Q: The target is the transcription regulator TrmB N-terminal domain-containing protein from Bacteria candidate phyla.

Target sequence: MDLSTSVDFWSELDADVLRCLVERHGEMTPAEIGRDLGISEGAVCSILGMLVEAGRVRICSVEGIV

Starting antibody Fv, numbered sequentially along each chain: VH: EVQLQQSGPELEKPGASVKISCKASGYTFTDYFMNWVKQSNGKSLEWIGNIDPEDGRTSYNQKFKGRATLTVDKSSSTAYMQLKSLTSEDSAVYYCARRDPLYGEFDYWGQGTTLTVSS VL: DIQMTQSPASLSASVGETVTITCRASKNVGLFLAWYQQKQGKSPQLLVYNTYSLFEGVPSRFSGSGSGTQFSLKINSLQPEDFGSYYCQHSFYYKVTFGGGTKLEIK

Co-folded model of the target and the binder:
Amino acid sequence: MDLSTSVDFWSELDADVLRCLVERHGEMTPAEIGRDLGISEGAVCSILGMLVEAGRVRICSVEGIV
Amino acid sequence: EVQLQQSGPELEKPGASVKISCKASGYTFTDYFMNWVKQSNGKSLEWIGNIDPEDGRTSYNQKFKGRATLTVDKSSSTAYMQLKSLTSEDSAVYYCARRDPLYGEFDYWGQGTTLTVSS
Amino acid sequence: DIQMTQSPASLSASVGETVTITCRASKNVGLFLAWYQQKQGKSPQLLVYNTYSLFEGVPSRFSGSGSGTQFSLKINSLQPEDFGSYYCQHSFYYKVTFGGGTKLEIK
């Protein structure tokens, strides 16, 4: 999925996700972010990938589920 | 089995208010946002708003803000939509629908509640 | 807000034919698009989510495709139970909008 082609809409969501993380004093899951902002968890994951690439977000932990 | 059971048909006059219920069963009520959708003339679908059943937080389509009020009763796993200041344009079928948080689709819908507003 | 433009508005076809319904979003919605079927007098029912994924119990003759702003629902080898109305919906943001619908009628 290419988020870069929706600059107006997706760029506003990027800022919202980052603000959500900055204003909280703990780690957040994609589910928690999505619930706070009213966006799907799949969209949050896409935005987080972009923010990680940009150096604005760090992934603290991941878990494999079998 | 996931089920959303809505209250029965309503007949109202202009200016009145109506409250429609949606009772959920077969899943953890607080894990999924509940949405309300208006269907006019058996055709167009229009989002009214949603509610997070965990804390009662709501969002509304601007068209309905100020007239629609969404609430939940967690103890009975029931969502409610109240619509006030009714006009004939509010005559429609109203649905509740559960939103899956991963991709955002409405995976289960209530059977619909027909509202007729006439003088 | 994101506008969904669905075409055609109505479609006549015979049992056994293959039909395609299209949906265009006014902004890039990625793969966050769902399709619903509504039979007359019934509530909408989910067919496809995330563009490609069939909901539980949906026959494999249904398939979704697309990405970004252009999406299609294809129904292979139409059956009598497939006639009704179909709607697309973008699903990644809480302010959802639906396409105008496609009424699929028996020819």

A: All structures and binding changes here are computed predictions, not measurements.

Q: What effect does heavy-chain p.Tyr103Ser have on binding?

A: Predicted binding suffers. CDR-H3 loses an aromatic ring, but neither version is placed reliably on the target, so contacts cannot explain why. The starting design remains the reference.

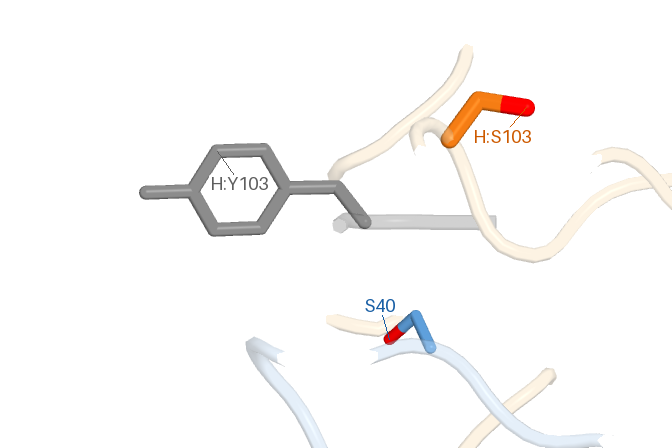
Heavy-chain p.Tyr103Ser near target Ser40, with the old side chain gray, the new one orange and target residues blue. Each close-up shows one of several predicted models, with close polar atoms joined by dashes; a bond that most other predictions lack is treated as absent in the text.

Q: Do heavy-chain p.Arg57His and light-chain p.Ser91Gln raise, lower or preserve binding?

A: They are predicted to lower it. CDR-H2 gives up a dependable positive charge and CDR-L3 gains a longer polar side chain, with the binding geometry still uncertain.

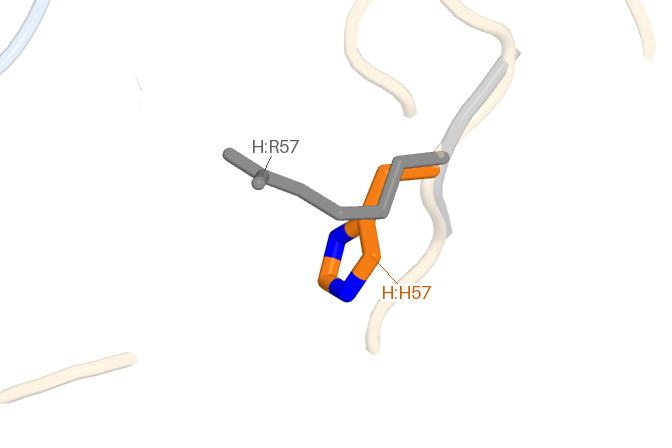
Heavy-chain p.Arg57His, overlaid, with no target residue close enough to draw.

Q: Do heavy-chain p.Tyr103Ser and light-chain p.Tyr93Ile strengthen the binder's hold?

A: No, modelled binding gets weaker. CDR-H3 and CDR-L3 each lose a tyrosine. Ser103 also falls short alone, so Ile93's part is unclear.

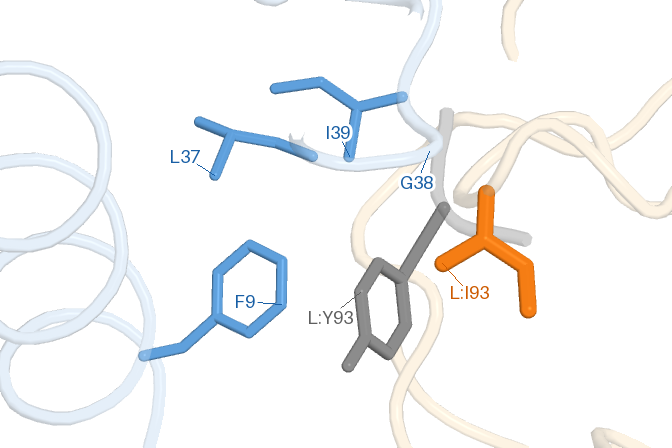
Light-chain p.Tyr93Ile near target Phe9, Leu37, Gly38 and Ile39.

Q: Does light-chain p.Asn28Lys make a better or a worse binder?

A: A worse one, by prediction. A long, positive side chain replaces a small amide in CDR-L1, but no dependable interface shows why that matters.

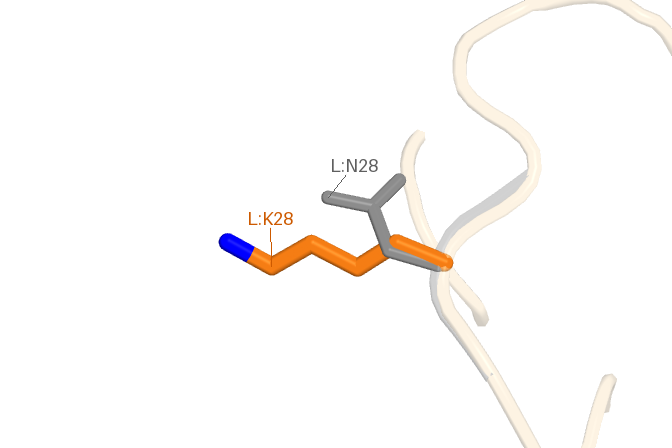
Light-chain p.Asn28Lys, overlaid, with no target residue within drawing range.

Q: Which way does binding move with heavy-chain p.Thr30Gln and p.Pro101Tyr?

A: Downward, in the model. CDR-H1 gets a longer side chain and CDR-H3 loses proline's backbone restraint. The contacts remain too uncertain to implicate either.

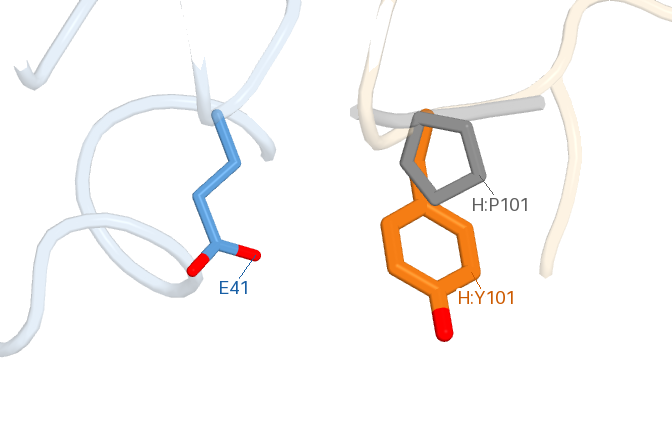
Heavy-chain p.Pro101Tyr near target Glu41.

Q: Does the variant with heavy-chain p.Pro101Lys and light-chain p.Phe92Trp outperform the reference?

A: No, it is predicted to underperform. It adds charge and flexibility to CDR-H3 and a larger ring to CDR-L3, without settling onto the target.

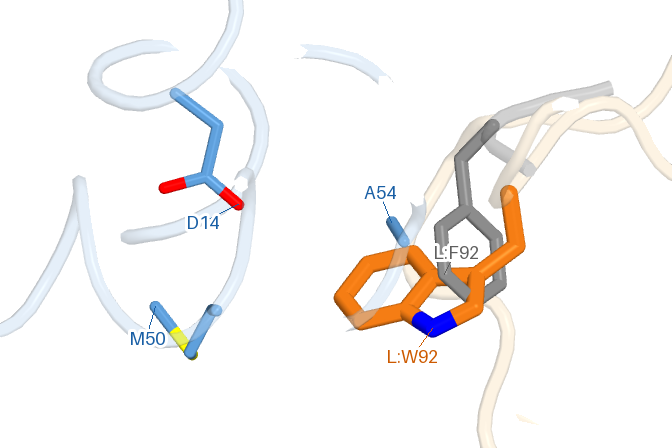
Light-chain p.Phe92Trp, overlaid, near target Asp14, Met50 and Ala54.

Q: How do heavy-chain p.Gly104Val and light-chain p.Gly30Trp affect binding?

A: Unfavourably, the prediction says. Replacing glycines in CDR-H3 and CDR-L1 could restrict the shapes these loops adopt, though no reliable structure confirms that.

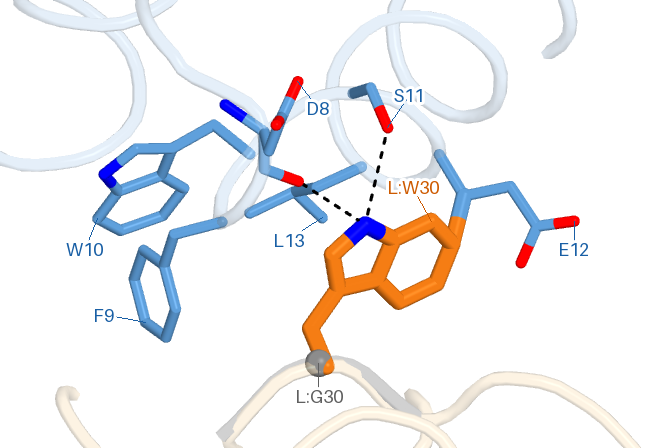
Light-chain p.Gly30Trp, overlaid, beside target Asp8 through Leu13.

Q: Is binding raised, lowered or preserved by heavy-chain p.Glu54Val and light-chain p.Asn28Phe?

A: Lowered, as computed. Polar residues in CDR-H2 and CDR-L1 become hydrophobic, and no clear docking arrangement emerges.

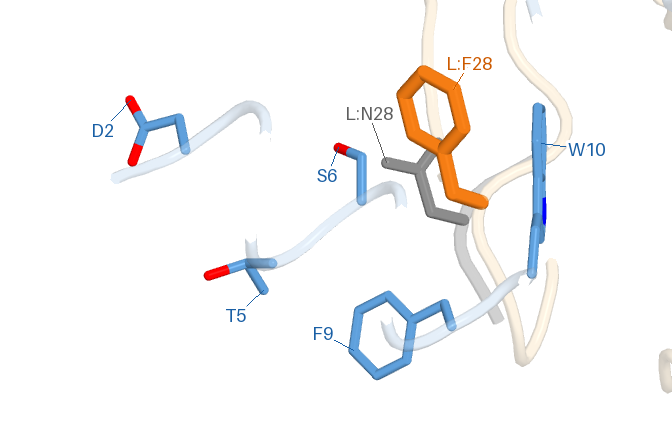
Light-chain p.Asn28Phe near target Ser6, Phe9 and Trp10.

Q: Do heavy-chain p.Asp52Gly and p.Arg99Asn tighten the grip?

A: No, it is expected to loosen. CDR-H2 loses a negative charge and CDR-H3 a positive one, with no trustworthy contacts to compare.

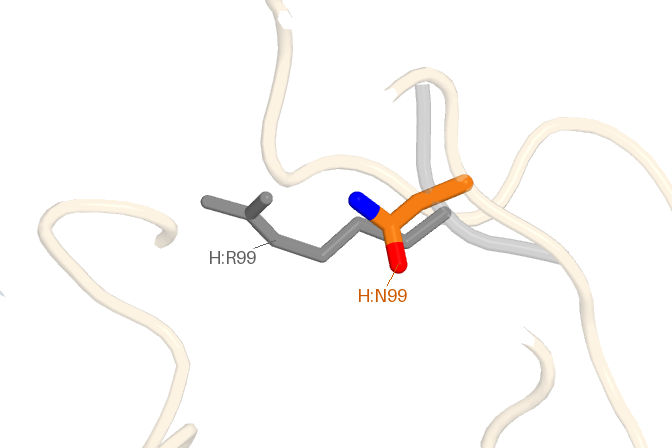
Heavy-chain p.Arg99Asn, overlaid, with no target residue near enough to show.

Q: Is the binder better or worse with heavy-chain p.Asp52Glu and p.Leu102Thr?

A: Predicted to be worse. The CDR-H2 acid lengthens, and a CDR-H3 hydrophobe turns smaller and more polar. The placement stays doubtful, so the start is still the reference.

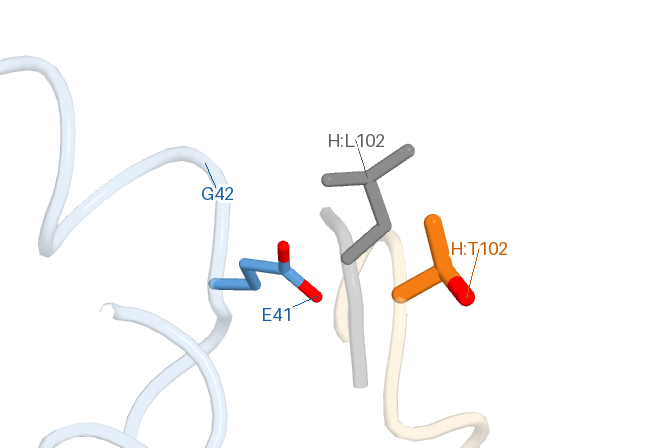
Heavy-chain p.Leu102Thr near target Glu41 and Gly42.

Q: Where do heavy-chain p.Tyr103Glu and light-chain p.Phe92Tyr take binding?

A: Downward, by prediction. An acid replaces a CDR-H3 ring and a CDR-L3 ring gains a hydroxyl, but the unresolved interface offers no explanation.

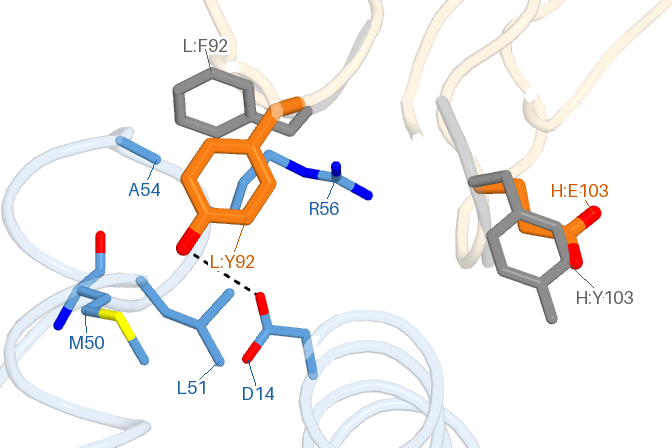
Light-chain p.Phe92Tyr and heavy-chain p.Tyr103Glu, overlaid, with target Asp14, Met50, Leu51, Ala54 and Arg56.

Q: Do heavy-chain p.Leu102Phe and light-chain p.Asn28Val together outperform the reference?

A: Yes, they are predicted to, and this variant becomes the reference. A credible interface now appears. In CDR-H3, Phe102 rests against helical target residues Glu41, Gly42 and Cys45, and forms a backbone-to-backbone hydrogen bond with Gly42. In CDR-L1, Val28 meets target Ser6 and Phe9.

Glycine leaves a helix surface open, which may suit a flat ring, but this step cannot divide the credit.

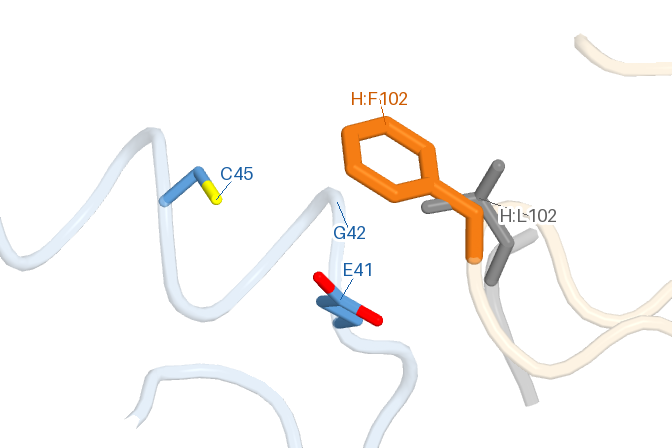
Heavy-chain p.Leu102Phe with target Glu41, Gly42 and Cys45.

Q: What is the effect of light-chain p.Phe32His and p.Tyr93Arg?

A: Predicted binding suffers badly. In the reference, Phe32 of CDR-L1 covers target Ser40, Gly42 and Ala43, while Tyr93 of CDR-L3 leans on target Phe9 and Ile39. The variant no longer docks convincingly. More polar side chains probably suit these largely nonpolar patches poorly, though either substitution could be responsible.

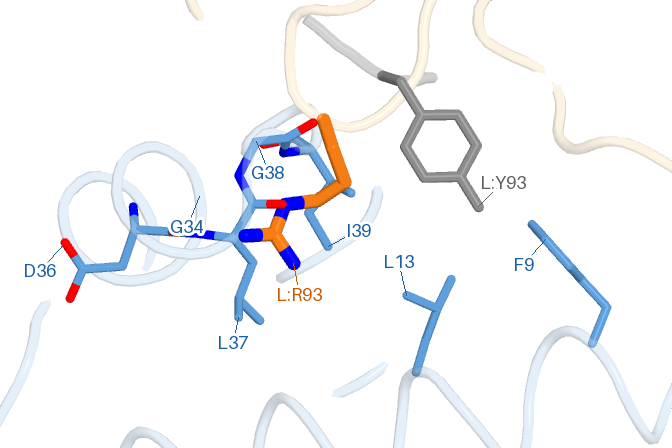
Light-chain p.Tyr93Arg, overlaid on the reference, near target Phe9, Leu13, Gly38 and Ile39.

Q: Does heavy-chain p.Phe102Asn raise, lower or preserve binding?

A: It lowers predicted binding sharply. The ring's fit against target Glu41, Gly42 and Cys45 gives way to an uncertain placement of the whole binder. Asparagine could still offer the backbone hydrogen bond, so the broad hydrophobic face is probably what matters. The reference keeps Phe102.

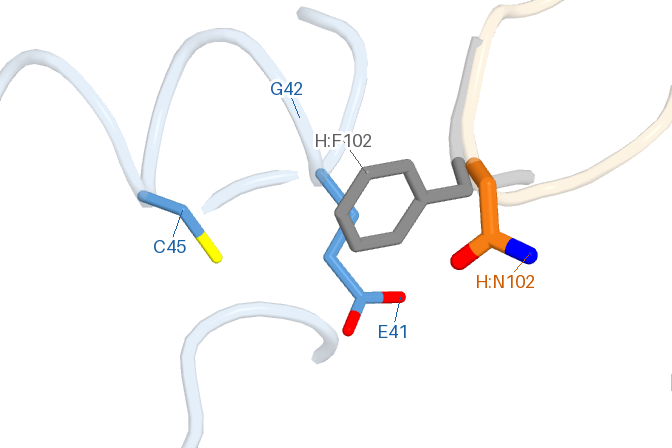
Heavy-chain p.Phe102Asn, overlaid on the reference, with target Glu41, Gly42 and Cys45.

Q: Does light-chain p.Phe92Leu strengthen the hold on the target?

A: Yes, greatly, in the prediction, and it is carried forward. This CDR-L3 phenylalanine touches target Phe9, Trp10, Leu13, Ile39 and Ala43. Leucine keeps just the Phe9 contact, along with the backbone hydrogen bonds to target Ser40.

Lost contacts do not explain a gain. Perhaps the smaller hydrophobe lets the loop seat more comfortably, which would fit the earlier setbacks with Trp92 and Tyr92, although those came paired with other substitutions.

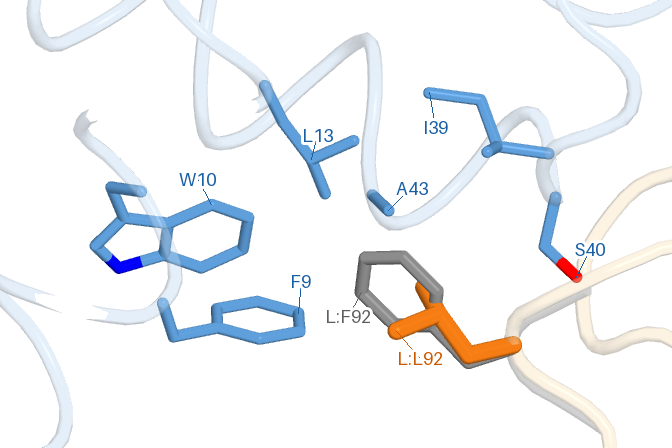
Light-chain p.Phe92Leu among target Phe9, Trp10, Leu13, Ile39, Ser40 and Ala43.

Q: Do light-chain p.Val28Asn and p.Ser91Thr give a better or a worse binder?

A: A better one, as modelled, and both enter the reference. The restored Asn28 touches target Phe9 as valine does, and Thr91 keeps serine's backbone hydrogen bond to target Ser40. Threonine's branching might steady CDR-L3, but the contacts explain neither the gain nor its source. Valine is evidently not required at 28.

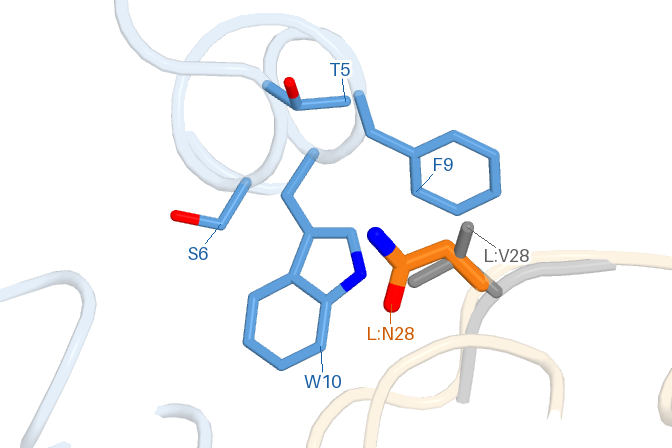
Light-chain p.Val28Asn near target Thr5, Ser6, Phe9 and Trp10.

Q: Which direction does binding go with heavy-chain p.Glu54Arg?

A: Predicted binding stays about flat, so the reference keeps Glu54. This CDR-H2 glutamate only grazes target Arg35. Arginine lies against it but brings like charges together, so added contact may offset repulsion.

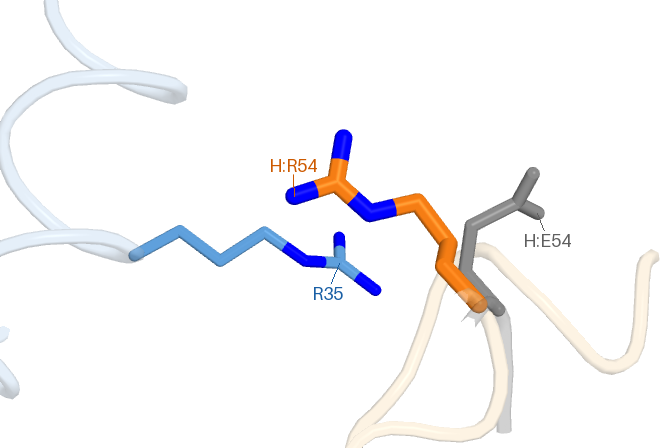
Heavy-chain p.Glu54Arg beside target Arg35.

Q: Does heavy-chain p.Pro101Leu outperform the reference?

A: No, it underperforms in the prediction and is not kept. Both residues make a backbone hydrogen bond from CDR-H3 to target Glu41, but the bond from heavy-chain Thr30's backbone to target Arg35 disappears. Proline may hold the loop in a shape that positions its neighbours, consistent with the paired Tyr101 and Lys101 variants also falling short.

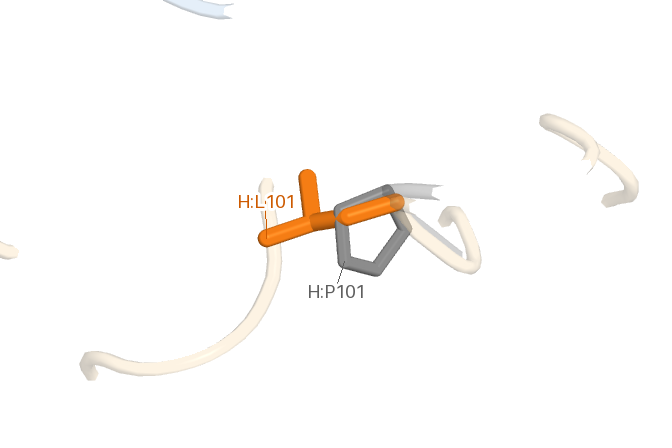
Heavy-chain p.Pro101Leu, with no target residue close enough to draw.

Q: Which design is best overall?

A: The one carrying heavy-chain p.Leu102Phe and light-chain p.Ser91Thr and p.Phe92Leu. Its predicted binding is far better than the start's, with moderate confidence in the interface.

Its sequence: VH: EVQLQQSGPELEKPGASVKISCKASGYTFTDYFMNWVKQSNGKSLEWIGNIDPEDGRTSYNQKFKGRATLTVDKSSSTAYMQLKSLTSEDSAVYYCARRDPFYGEFDYWGQGTTLTVSS VL: DIQMTQSPASLSASVGETVTITCRASKNVGLFLAWYQQKQGKSPQLLVYNTYSLFEGVPSRFSGSGSGTQFSLKINSLQPEDFGSYYCQHTLYYKVTFGGGTKLEIK

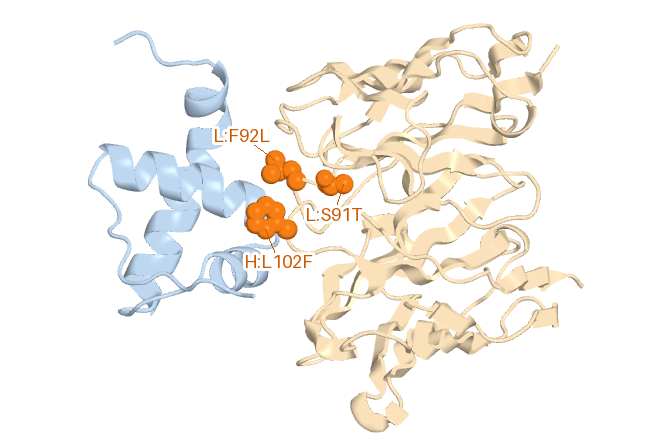
The final complex, with the target pale blue, the binder pale orange and side chains that differ from the start as orange spheres.

Q: What does this target want from a binder?

A: The predictions favour aromatic cover for the helix starting at target Glu41: heavy-chain Phe102 over Glu41, Gly42 and Cys45, and light-chain Phe32 over Gly42, Ala43 and nearby Trp10. They prefer a smaller hydrophobe, leucine, at light-chain 92, which meets target Trp10 in the final model. Light-chain Asn28 suffices beside target Phe9.

The target's Gly38–Ser40 loop is held largely by the binder's backbone. Light-chain Thr91 and Leu92 hydrogen-bond to Ser40 and Tyr94 to Gly38, while Tyr93 and Tyr94 lie against Ile39. Heavy-chain Arg99 also bonds to Ser40, and Pro101 and Phe102 to the backbone of target Glu41.

Target Arg35 forms a salt bridge with heavy-chain Asp52, supported by hydrogen bonds from heavy-chain Thr30 and Arg57 and contact with Phe33. These roles come from the modelled structure rather than isolated substitutions.

The predictions discourage a small polar residue at heavy-chain 102, replacing heavy-chain Pro101, an aromatic ring at light-chain 92, and making light-chain 32 and 93 more polar together.